Interviewer: The starting design is an 89-residue minibinder against a Bacteroidota phospholipase.

The target: MNQKEHLVKIERTARYFTLGNLTPETQTIWFVFHGYGQLASFFIKKFDGIVDQNTFVVAPEGISRFYLDEKYQRVGASWTTREHNDLESIEYIDFINGIYHNLIDSSIHSNIKINVLGFSQGCATALRWLNSCDFIPDKLILWAGFFNKGISGLIDPRKLKTVDTYYVYGLQDEFLIQYPDMTEAFKEKMKEEINPKIISFEGKHRVDEVQLKALIDSW

The binder: MDFDDLEDFVDDYPPEVREAAREVIRKAKENGAKNPMEVDTSGFSDKEKLGYLALVDIFLSLLFGTADKENFLFPPSMTLEEVAERAKQ

Predicted complex (target, then binder):
């Protein structure tokens, strides 16, 4: 039996969420990318404590949504799956770039700082998006990512040479503590590629609001 | 993501790794494990450890969105000699 795969492009509505107001007083825009199985509507709430008259937060949502359990009670999203992840990446890059250009009209917001945070799967999303960009972010936070072969397959490391980059993780992170040799290997490779500031905290696989606030306050 | 999701990638392994990974999946399912993180690896032979390592690499790469078939720990183009050397690391 000789099945054949065929591909066709369609138009689809994707969503993103925001906190705060984008005004002439805005100095910083955050782009924050959730992990596998999360929704942007819940993820963005982690940033409630950093929003003010000068700070605007944008949380794009992974295009693929699915039920997380057999009872169909919880919904999650993902950026990529096992199926055509190269095409999925192109599509979410186009989606995020569309948000960026819609928000950052060059005439009004040309000197706005862009901060980027990826969590878990969202780290790869953030890096691939930034690889497509002509701008340089001010801060990049890679929270609880797993980069078994470093980051060079996701972004040209030279694009991050002048960026304040952070790798943040919980000491009790289930994925990191179960595979410590892989974890140490990719930390060494990240050090070689981009030399991020590495920060640990007491916690599991999650963005910790207290640790996030503490990091931002140190700037 | 569970072993049923990962089984579709077994054919992408080099032959020796493919066989080892299939055996690990079979054994893990008999013991009720749904994904590599639930597997008890105590008592694994060297071949079973090789198969398990390949499954972990695939699982984490897919889960964290870093997957590229040529960037897996044991890509399909890898020779048996290369597999043996990589497994020592």
């Amino acid at each position: 039996m000789n099945q054949k795969e065929h591909l066709v492009k369609i138009e689809r509505t994707a969503r993103y969420f925001t906190l705060g107001n984008l005004t002439p007083e805005t100095q910083t825009i955050w782009f924050v990318f959730h992990g596998y199985g999360q929704l942007a509507s819940f993820f963005i709430k982690k940033f409630d404590g950093i929003v003010d008259q000068n700070t605007f937060v944008v949380a794009p949502e992974g295009i693929s949504r699915f039920y997380l359990d057999e009872k169909y009670q919880r919904v999650g999203a993902s950026w990529t799956t096992r199926e055509h992840n190269d095409l999925e990446s192109i599509e979410y890059i186009d989606f995020i770039n569309g948000i960026y250009h819609n928000l950052i009209d060059s005439s009004i917001h040309s000197n706005i700082k862009i901060n980027v945070l990826g969590f878990s799967q969202g780290c790869a999303t953030a890096l691939r998006w930034l690889n497509s960009c002509d701008f340089i972010p001010d801060k990049l936070i890679l929270w609880a990512g797993f980069f078994n072969k470093g980051i060079s397959g996701l972004i040209d490391p030279r694009k991050l040479k002048t960026v304040d980059t952070y790798y943040v993780y919980g000491l009790q992170d289930e994925f990191l503590i179960q595979y410590p040799d892989m974890t140490e290997a990719f930390k060494e490779k990240m050090k070689e590629e981009i030399n991020p500031k590495i920060i640990s905290f007491e916690g599991k696989h999650r963005v910790d609001e207290v640790q996030l606030k503490a990091l931002i306050d140190s700037w | 993501m569970d072993f049923d999701d990962l089984e579709d990638f077994v054919d992408d392994y080099p032959p020796e790794v493919r066989e080892a990974a299939r055996e690990v999946i079979r054994k893990a399912k008999e013991n009720g494990a749904k994904n590599p993180m639930e597997v008890d690896t105590s008592g694994f032979s060297d071949k079973e450890k090789l198969g398990y390592l390949a499954l972990v690499d695939i699982f984490l790469s897919l889960l964290f969105g870093t997957a590229d078939k040529e960037n897996f720990l044991f890509p399909p183009s890898m020779t048996l000699e290369e597999v043996a050397e990589r497994a020592k690391q």

How does it sit?

Designer: The binder's third helix supplies most of the contacts. Its Phe64 nestles among the target's Ser120, Gly145, Phe146, Phe175 and His205, while its Asp57 hydrogen-bonds to the target's Asn148. Binder residues Met37, Tyr52 and Val56 gather around the target's Tyr179, and the first helix leans on the target's Arg82. No binder here has been made or tested; structures and outcomes are all computed.

Interviewer: Take Phe9→Leu, Leu62→Arg and Leu63→Ala. Phe9 and Leu62 rest against the target's Arg82; Leu63 touches its Tyr36 and Phe175 and bonds through the backbone to its Gln121. Is this variant worse at binding than the reference, our best design so far?

Designer: Yes, it is predicted to be worse. Leu9 and Arg62 still reach Arg82, but Ala63 only grazes the target, and the binder's Asp8 loses its salt bridge to Arg82. Lost packing and two neighbouring positive charges are both plausible causes.

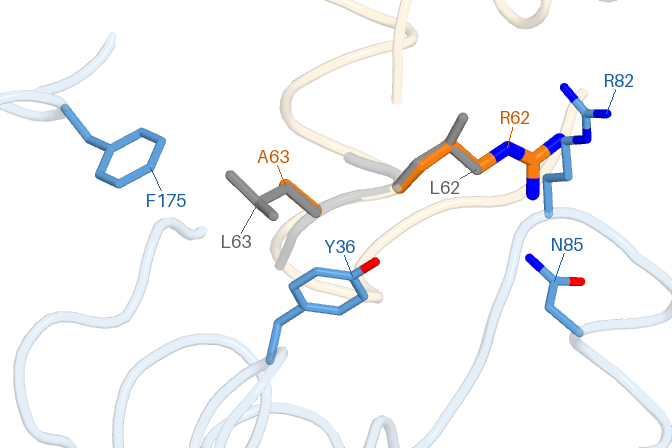
Leu63→Ala and Leu62→Arg with target Tyr36, Arg82, Asn85 and Phe175; old side chains are gray, new ones orange and target residues blue. Throughout, dashed lines are the polar contacts of just the one model drawn; some don't hold up in repeat predictions, and the text doesn't count them.

Interviewer: Now Arg22→Lys and Phe72→Leu. Arg22 has no lasting target contact, and Phe72's backbone bonds to the target's Lys149. Does the variant retain, exceed or fall short of the reference's binding?

Designer: It exceeds it in the prediction and becomes the reference. Lys22 stays clear of the target, and Leu72 just brushes Lys149. The binder's Asp57 adds a backbone bond to the target's Asn148 as its Ser61 loses a bond there. The loop may settle differently, but neither mutation can be credited alone.

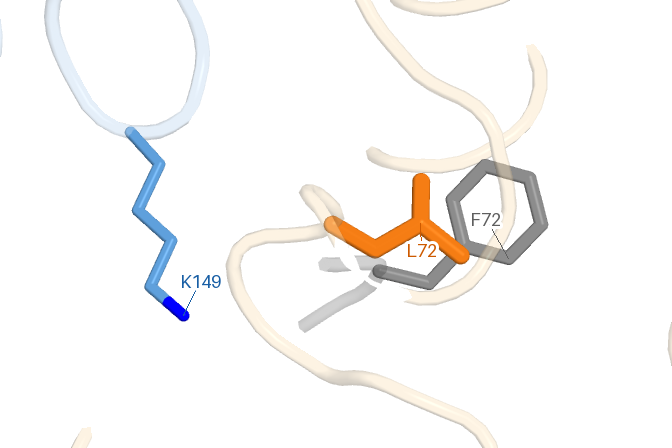
Phe72→Leu beside target Lys149.

Interviewer: Met37→Ile comes with Thr41→Ser. Met37 lies against the target's Phe175, Gln178 and Tyr179, with backbone bonds to the last two; Thr41 has no regular partner. Stronger or weaker?

Designer: Much weaker, as modelled. Ile37 still touches Phe175 and Tyr179 but loses both backbone bonds, and Ser41 engages nothing. The binder's Asp57 also loses its backbone bond to the target's Asn148. Perhaps this pair shifts the loop in this particular setting.

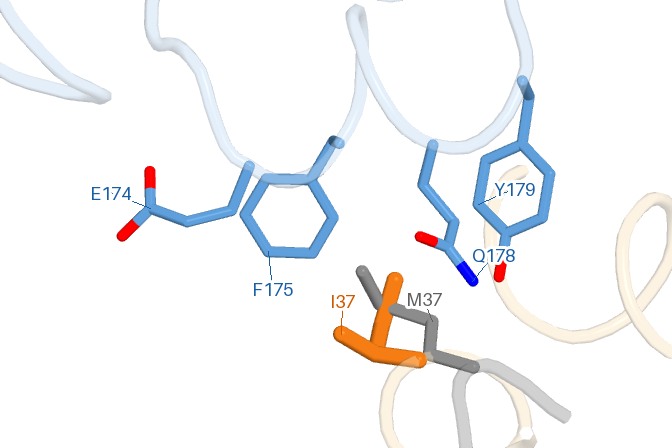
Met37→Ile with target Glu174, Phe175, Gln178 and Tyr179.

Interviewer: Consider Pro36→Ala, Val56→Tyr and Glu70→Thr. Val56 contacts the target's Tyr179 and Met182, Pro36 skims its Gln178 and Tyr179, and Glu70 skims its Lys149. A colleague thinks this variant binds more poorly. Do you agree?

Designer: The prediction backs your colleague, by a wide margin. Ala36 and Thr70 make only glancing contact. Tyr56 bonds to the backbone of the target's Phe175 and presses on Gln178 and Tyr179, while the binder's Met37 loses its hold on those two. The large ring probably crowds out a useful neighbour, though removing the proline could also loosen the loop.

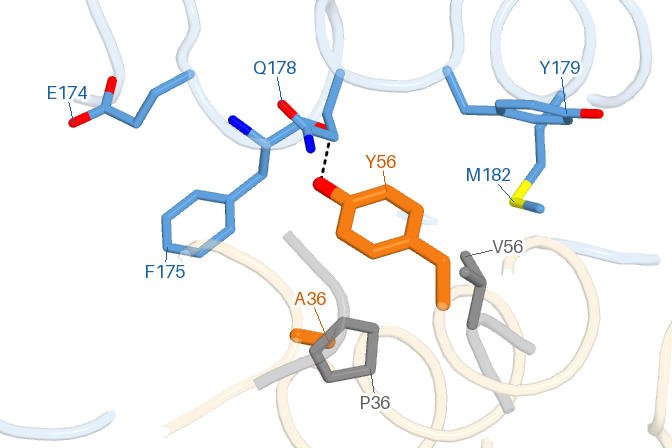
Val56→Tyr and Pro36→Ala with target Glu174, Phe175, Gln178, Tyr179 and Met182.

Interviewer: What about Glu38→Gln and Ile58→Leu? Neither original residue consistently touches the target. Is this an improvement?

Designer: No, a predicted regression. The replacements stay off the target too, yet the binder loses hydrogen bonds from Tyr52 to the target's Tyr179, and from Thr66 and the Asp57 backbone to its Asn148. The effect seems indirect, perhaps through the binder's internal packing.

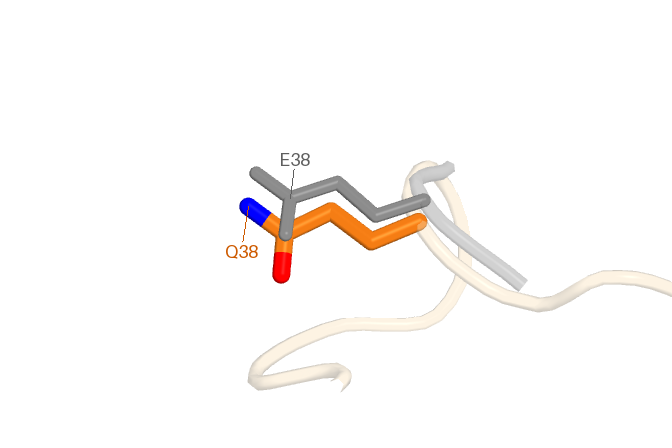
Glu38→Gln, with no target residue near enough to draw.

Interviewer: Next are Asp57→Gly and Asn71→Asp. Asp57 bonds to the target's Asn148 through both side chain and backbone, and Asn71 touches its Gly153. Would these mutations mature affinity?

Designer: No, they erode computed affinity. Asp71 gains a salt bridge to the target's Lys149, but Gly57 loses both bonds and hardly reaches the target's Met182. The new charge pair apparently cannot make up for that, and glycine may also weaken the helix.

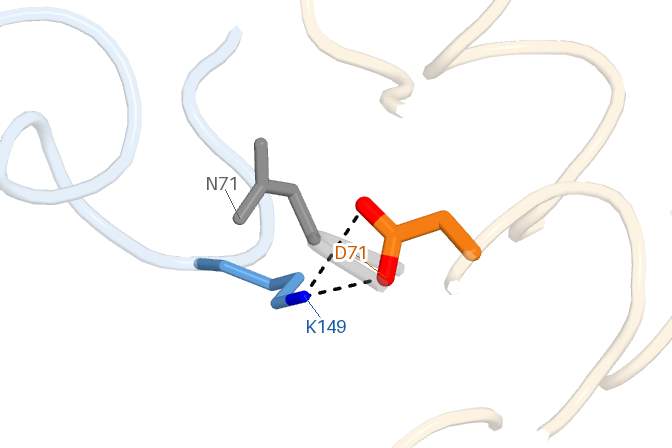
Asn71→Asp beside target Lys149, with the old binder laid onto the new pose.

Interviewer: Then Asp57→Tyr with Phe64→Ser. Asp57 holds the target's Asn148, and Phe64 fills the pocket lined by its Phe146, Phe175 and His205. Is this variant worse?

Designer: Yes, far worse by prediction. It has no reliable bound position, so I cannot describe new contacts. Serine would leave the pocket largely empty, and tyrosine is unlikely to reproduce aspartate's bonds. Either could be responsible.

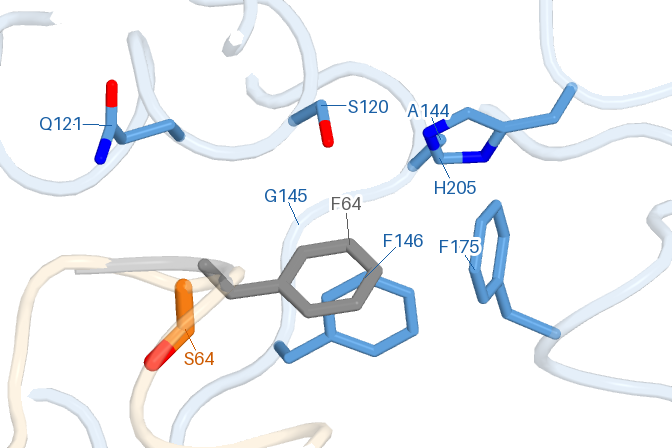
Phe64→Ser with target Ser120, Gln121, Ala144, Gly145, Phe146, Phe175 and His205.

Interviewer: Try Met37→Pro, Glu70→Ile and Leu72→Ala. Met37 spans the target's Phe175, Gln178 and Tyr179, while the other two brush its Lys149. Is binding retained, exceeded or reduced?

Designer: Modelled binding falls far short. Pro37 keeps only a backbone bond to Gln178, and Ile70 and Ala72 drift from the target. Proline is short and cannot donate a backbone hydrogen bond, so it likely covers this patch poorly, although the other mutations may contribute.

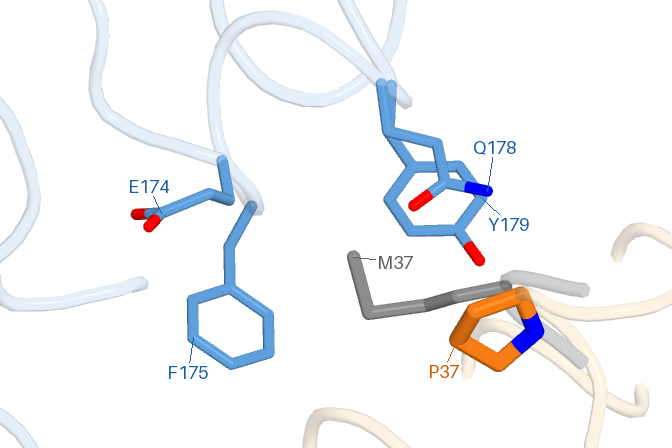
Met37→Pro with target Glu174, Phe175, Gln178 and Tyr179.

Interviewer: Now Tyr52→Leu, Val56→Ala and Ala67→Tyr. Tyr52 lies against the target's Tyr179 and hydrogen-bonds to it, Val56 touches Tyr179 and Met182, and Ala67 grazes the target's Asn85 and Arg128. Stronger or weaker?

Designer: Stronger in the model, so this becomes the reference. Leu52 and Ala56 both contact Tyr179, while Tyr67 remains marginal. The binder's Pro36 now packs against Tyr179 and bonds to it through the backbone, and its Asp57 reaches Met182. Binder Met37 gives up a bond to the target's Gln178, and Leu60 leaves Tyr179. Smaller side chains may let that ring settle against the binder's loop, but no mutation is isolated.

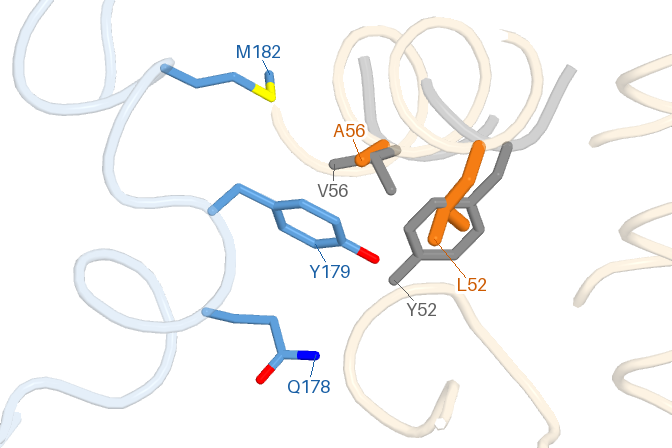
Val56→Ala and Tyr52→Leu with target Gln178, Tyr179 and Met182.

Interviewer: Thr41→Ser, Lys69→Glu and Ser77→Asp all affect loop residues without stable target contacts. Is my colleague right to expect poorer binding?

Designer: Yes, according to the prediction. The new residues also stay unengaged, but the binder's Pro36 and Met37 stop packing against the target's Tyr179, and its Asp57 loses the backbone bond to Asn148. Added negative charge might disturb the loops; the contacts do not establish a cause.

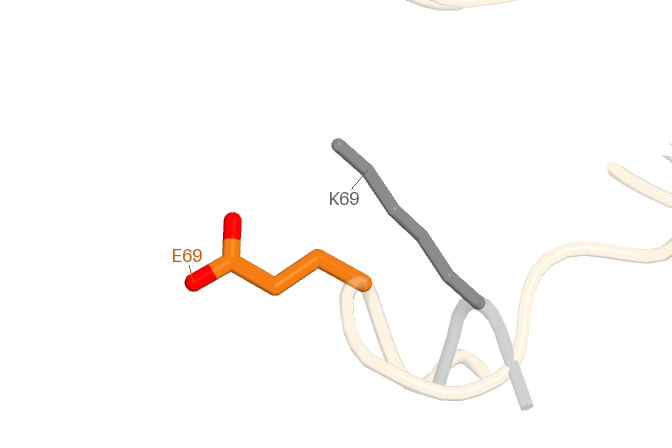
Lys69→Glu, with no target residue within drawing range.

Interviewer: Take Phe9→Leu with Met37→Ile. Phe9 rests on the target's Arg82, and Met37 on its Phe175, Gln178 and Tyr179. Does binding improve?

Designer: No, it is predicted to be neither better nor worse. Leu9 keeps the Arg82 contact, and Ile37 keeps all three partners and adds the target's Glu174. In this reference Met37 has no backbone bonds to the target to lose, which may be why isoleucine is tolerated now.

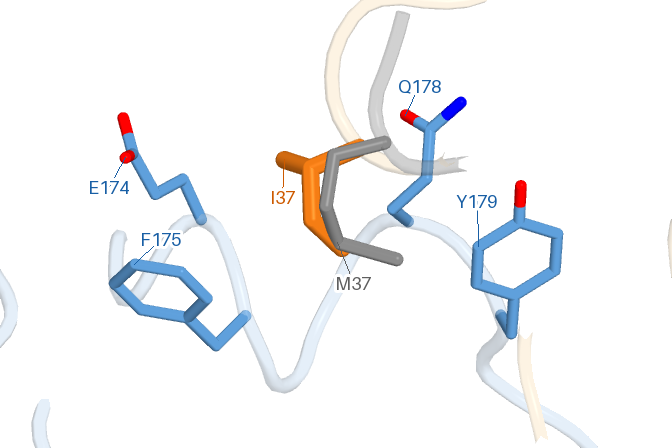
Met37→Ile amid target Glu174, Phe175, Gln178 and Tyr179.

Interviewer: Suppose Met37→Ile, at that same patch, is paired with Asp12→Lys, where the aspartate has no steady partner on the target. Does affinity mature?

Designer: No, computed affinity stays flat. Ile37 covers the same four residues, and Lys12 finds no partner. The binder's Asp5 loses its salt bridge to the target's Arg82, and its Phe9 loses contact there, suggesting that this edge is forgiving.

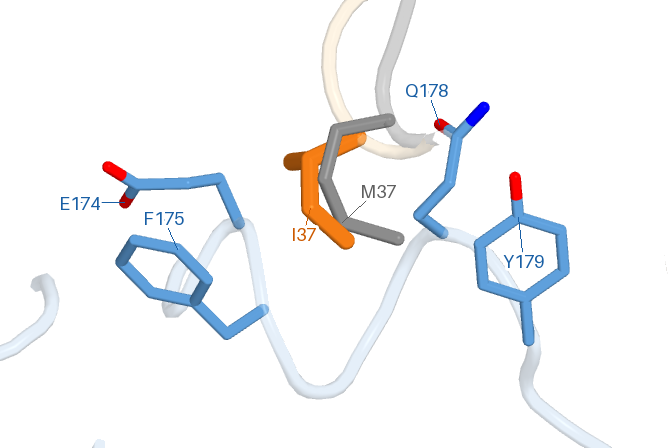
Met37→Ile against target Glu174, Phe175, Gln178 and Tyr179.

Interviewer: And Met37→Ile with Leu63→Met? Met37 sits as before, while Leu63 touches the target's Phe175 and has a backbone bond to its Gln121. Is that worse?

Designer: No, the prediction is about equivalent. Ile37 repeats its contacts, and Met63 trades leucine's for packing against the target's Tyr36. Unlike alanine, methionine may be large enough to find an alternative surface.

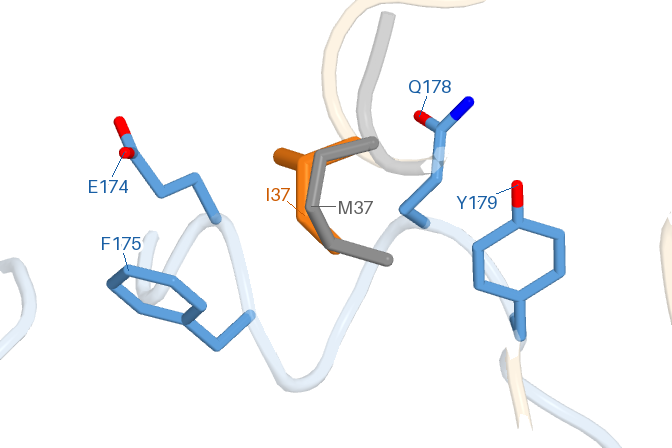
Met37→Ile next to target Glu174, Phe175, Gln178 and Tyr179.

Interviewer: Here is Phe9→Leu with Thr41→Ser. Phe9 leans on the target's Arg82, and Thr41 is off the interface. Does this retain, exceed or fall short of the reference's binding?

Designer: It retains it, as modelled. Leu9 scarcely touches Arg82, and Ser41 stays unengaged. So the ring seems dispensable, and Ser41 is not harmful in every setting.

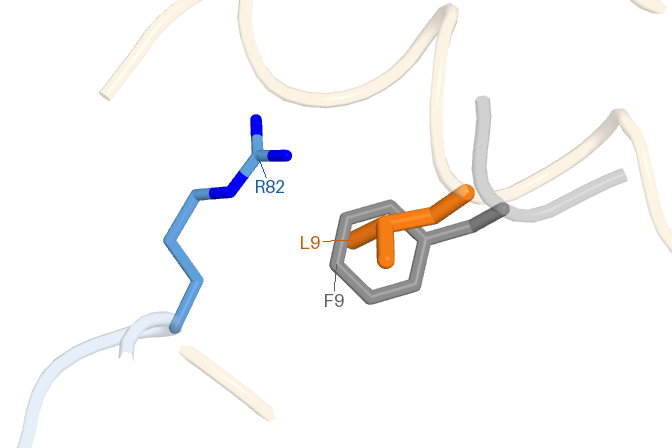
Phe9→Leu beside target Arg82.

Interviewer: Consider Asp57→Ile and Leu60→Met. Asp57 bonds twice to the target's Asn148 and touches its Met182, while Leu60 contacts its Phe146. Stronger or weaker?

Designer: Predicted binding is far weaker. Met60 reaches both Phe146 and the target's Phe175, but Ile57 keeps only Met182, and the binder's Pro36 and Met37 lose their packing on the target's Tyr179. Isoleucine's side chain cannot hydrogen-bond, so losing Asn148 is a likely cause. Every variant replacing Asp57 does worse, though each carries a second mutation.

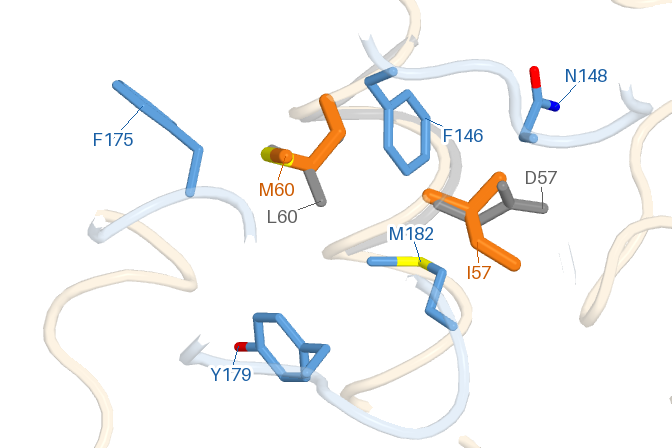
Leu60→Met and Asp57→Ile with target Phe146, Asn148, Phe175, Tyr179 and Met182.

Interviewer: Which design comes out best overall?

Designer: The one carrying Arg22→Lys, Tyr52→Leu, Val56→Ala, Ala67→Tyr and Phe72→Leu. Its predicted binding is far better than the start's, and its interface is modelled with confidence.

Its sequence: MDFDDLEDFVDDYPPEVREAAKEVIRKAKENGAKNPMEVDTSGFSDKEKLGLLALADIFLSLLFGTYDKENLLFPPSMTLEEVAERAKQ

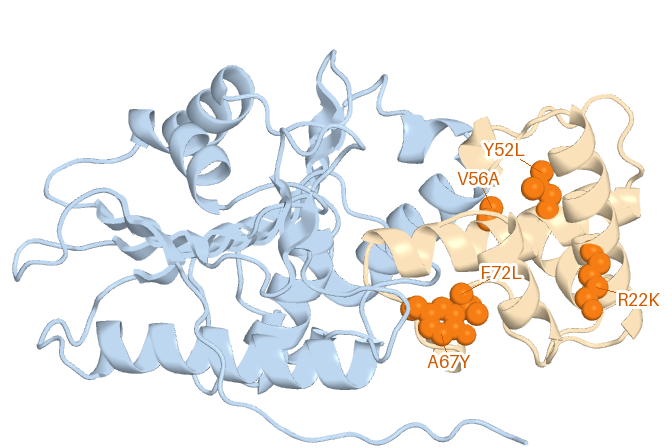
The whole final complex, with the target pale blue, the binder pale orange and side chains that differ from the start as orange spheres.

Interviewer: What does this target want from a binder?

Designer: The predictions favor a large aromatic, binder Phe64, in the pocket by the target's Phe146, Phe175 and His205, with sizeable nonpolar residues at binder positions 60 and 63. They favor Asp57 as a hydrogen-bonding partner for the target's Asn148. Around the target's Tyr179, they favor the binder's Pro36, methionine or isoleucine at 37, and the compact pair Leu52 and Ala56. The first helix's contacts with the target's Arg82 appear more adaptable.

The combinations to avoid include those that put bulk at binder position 56 or proline at 37, shrink 63 or 64, or remove Asp57. Since those mutations come in groups, individual blame remains an inference. Even residues off the interface deserve care, because changing them can cost predicted contacts elsewhere.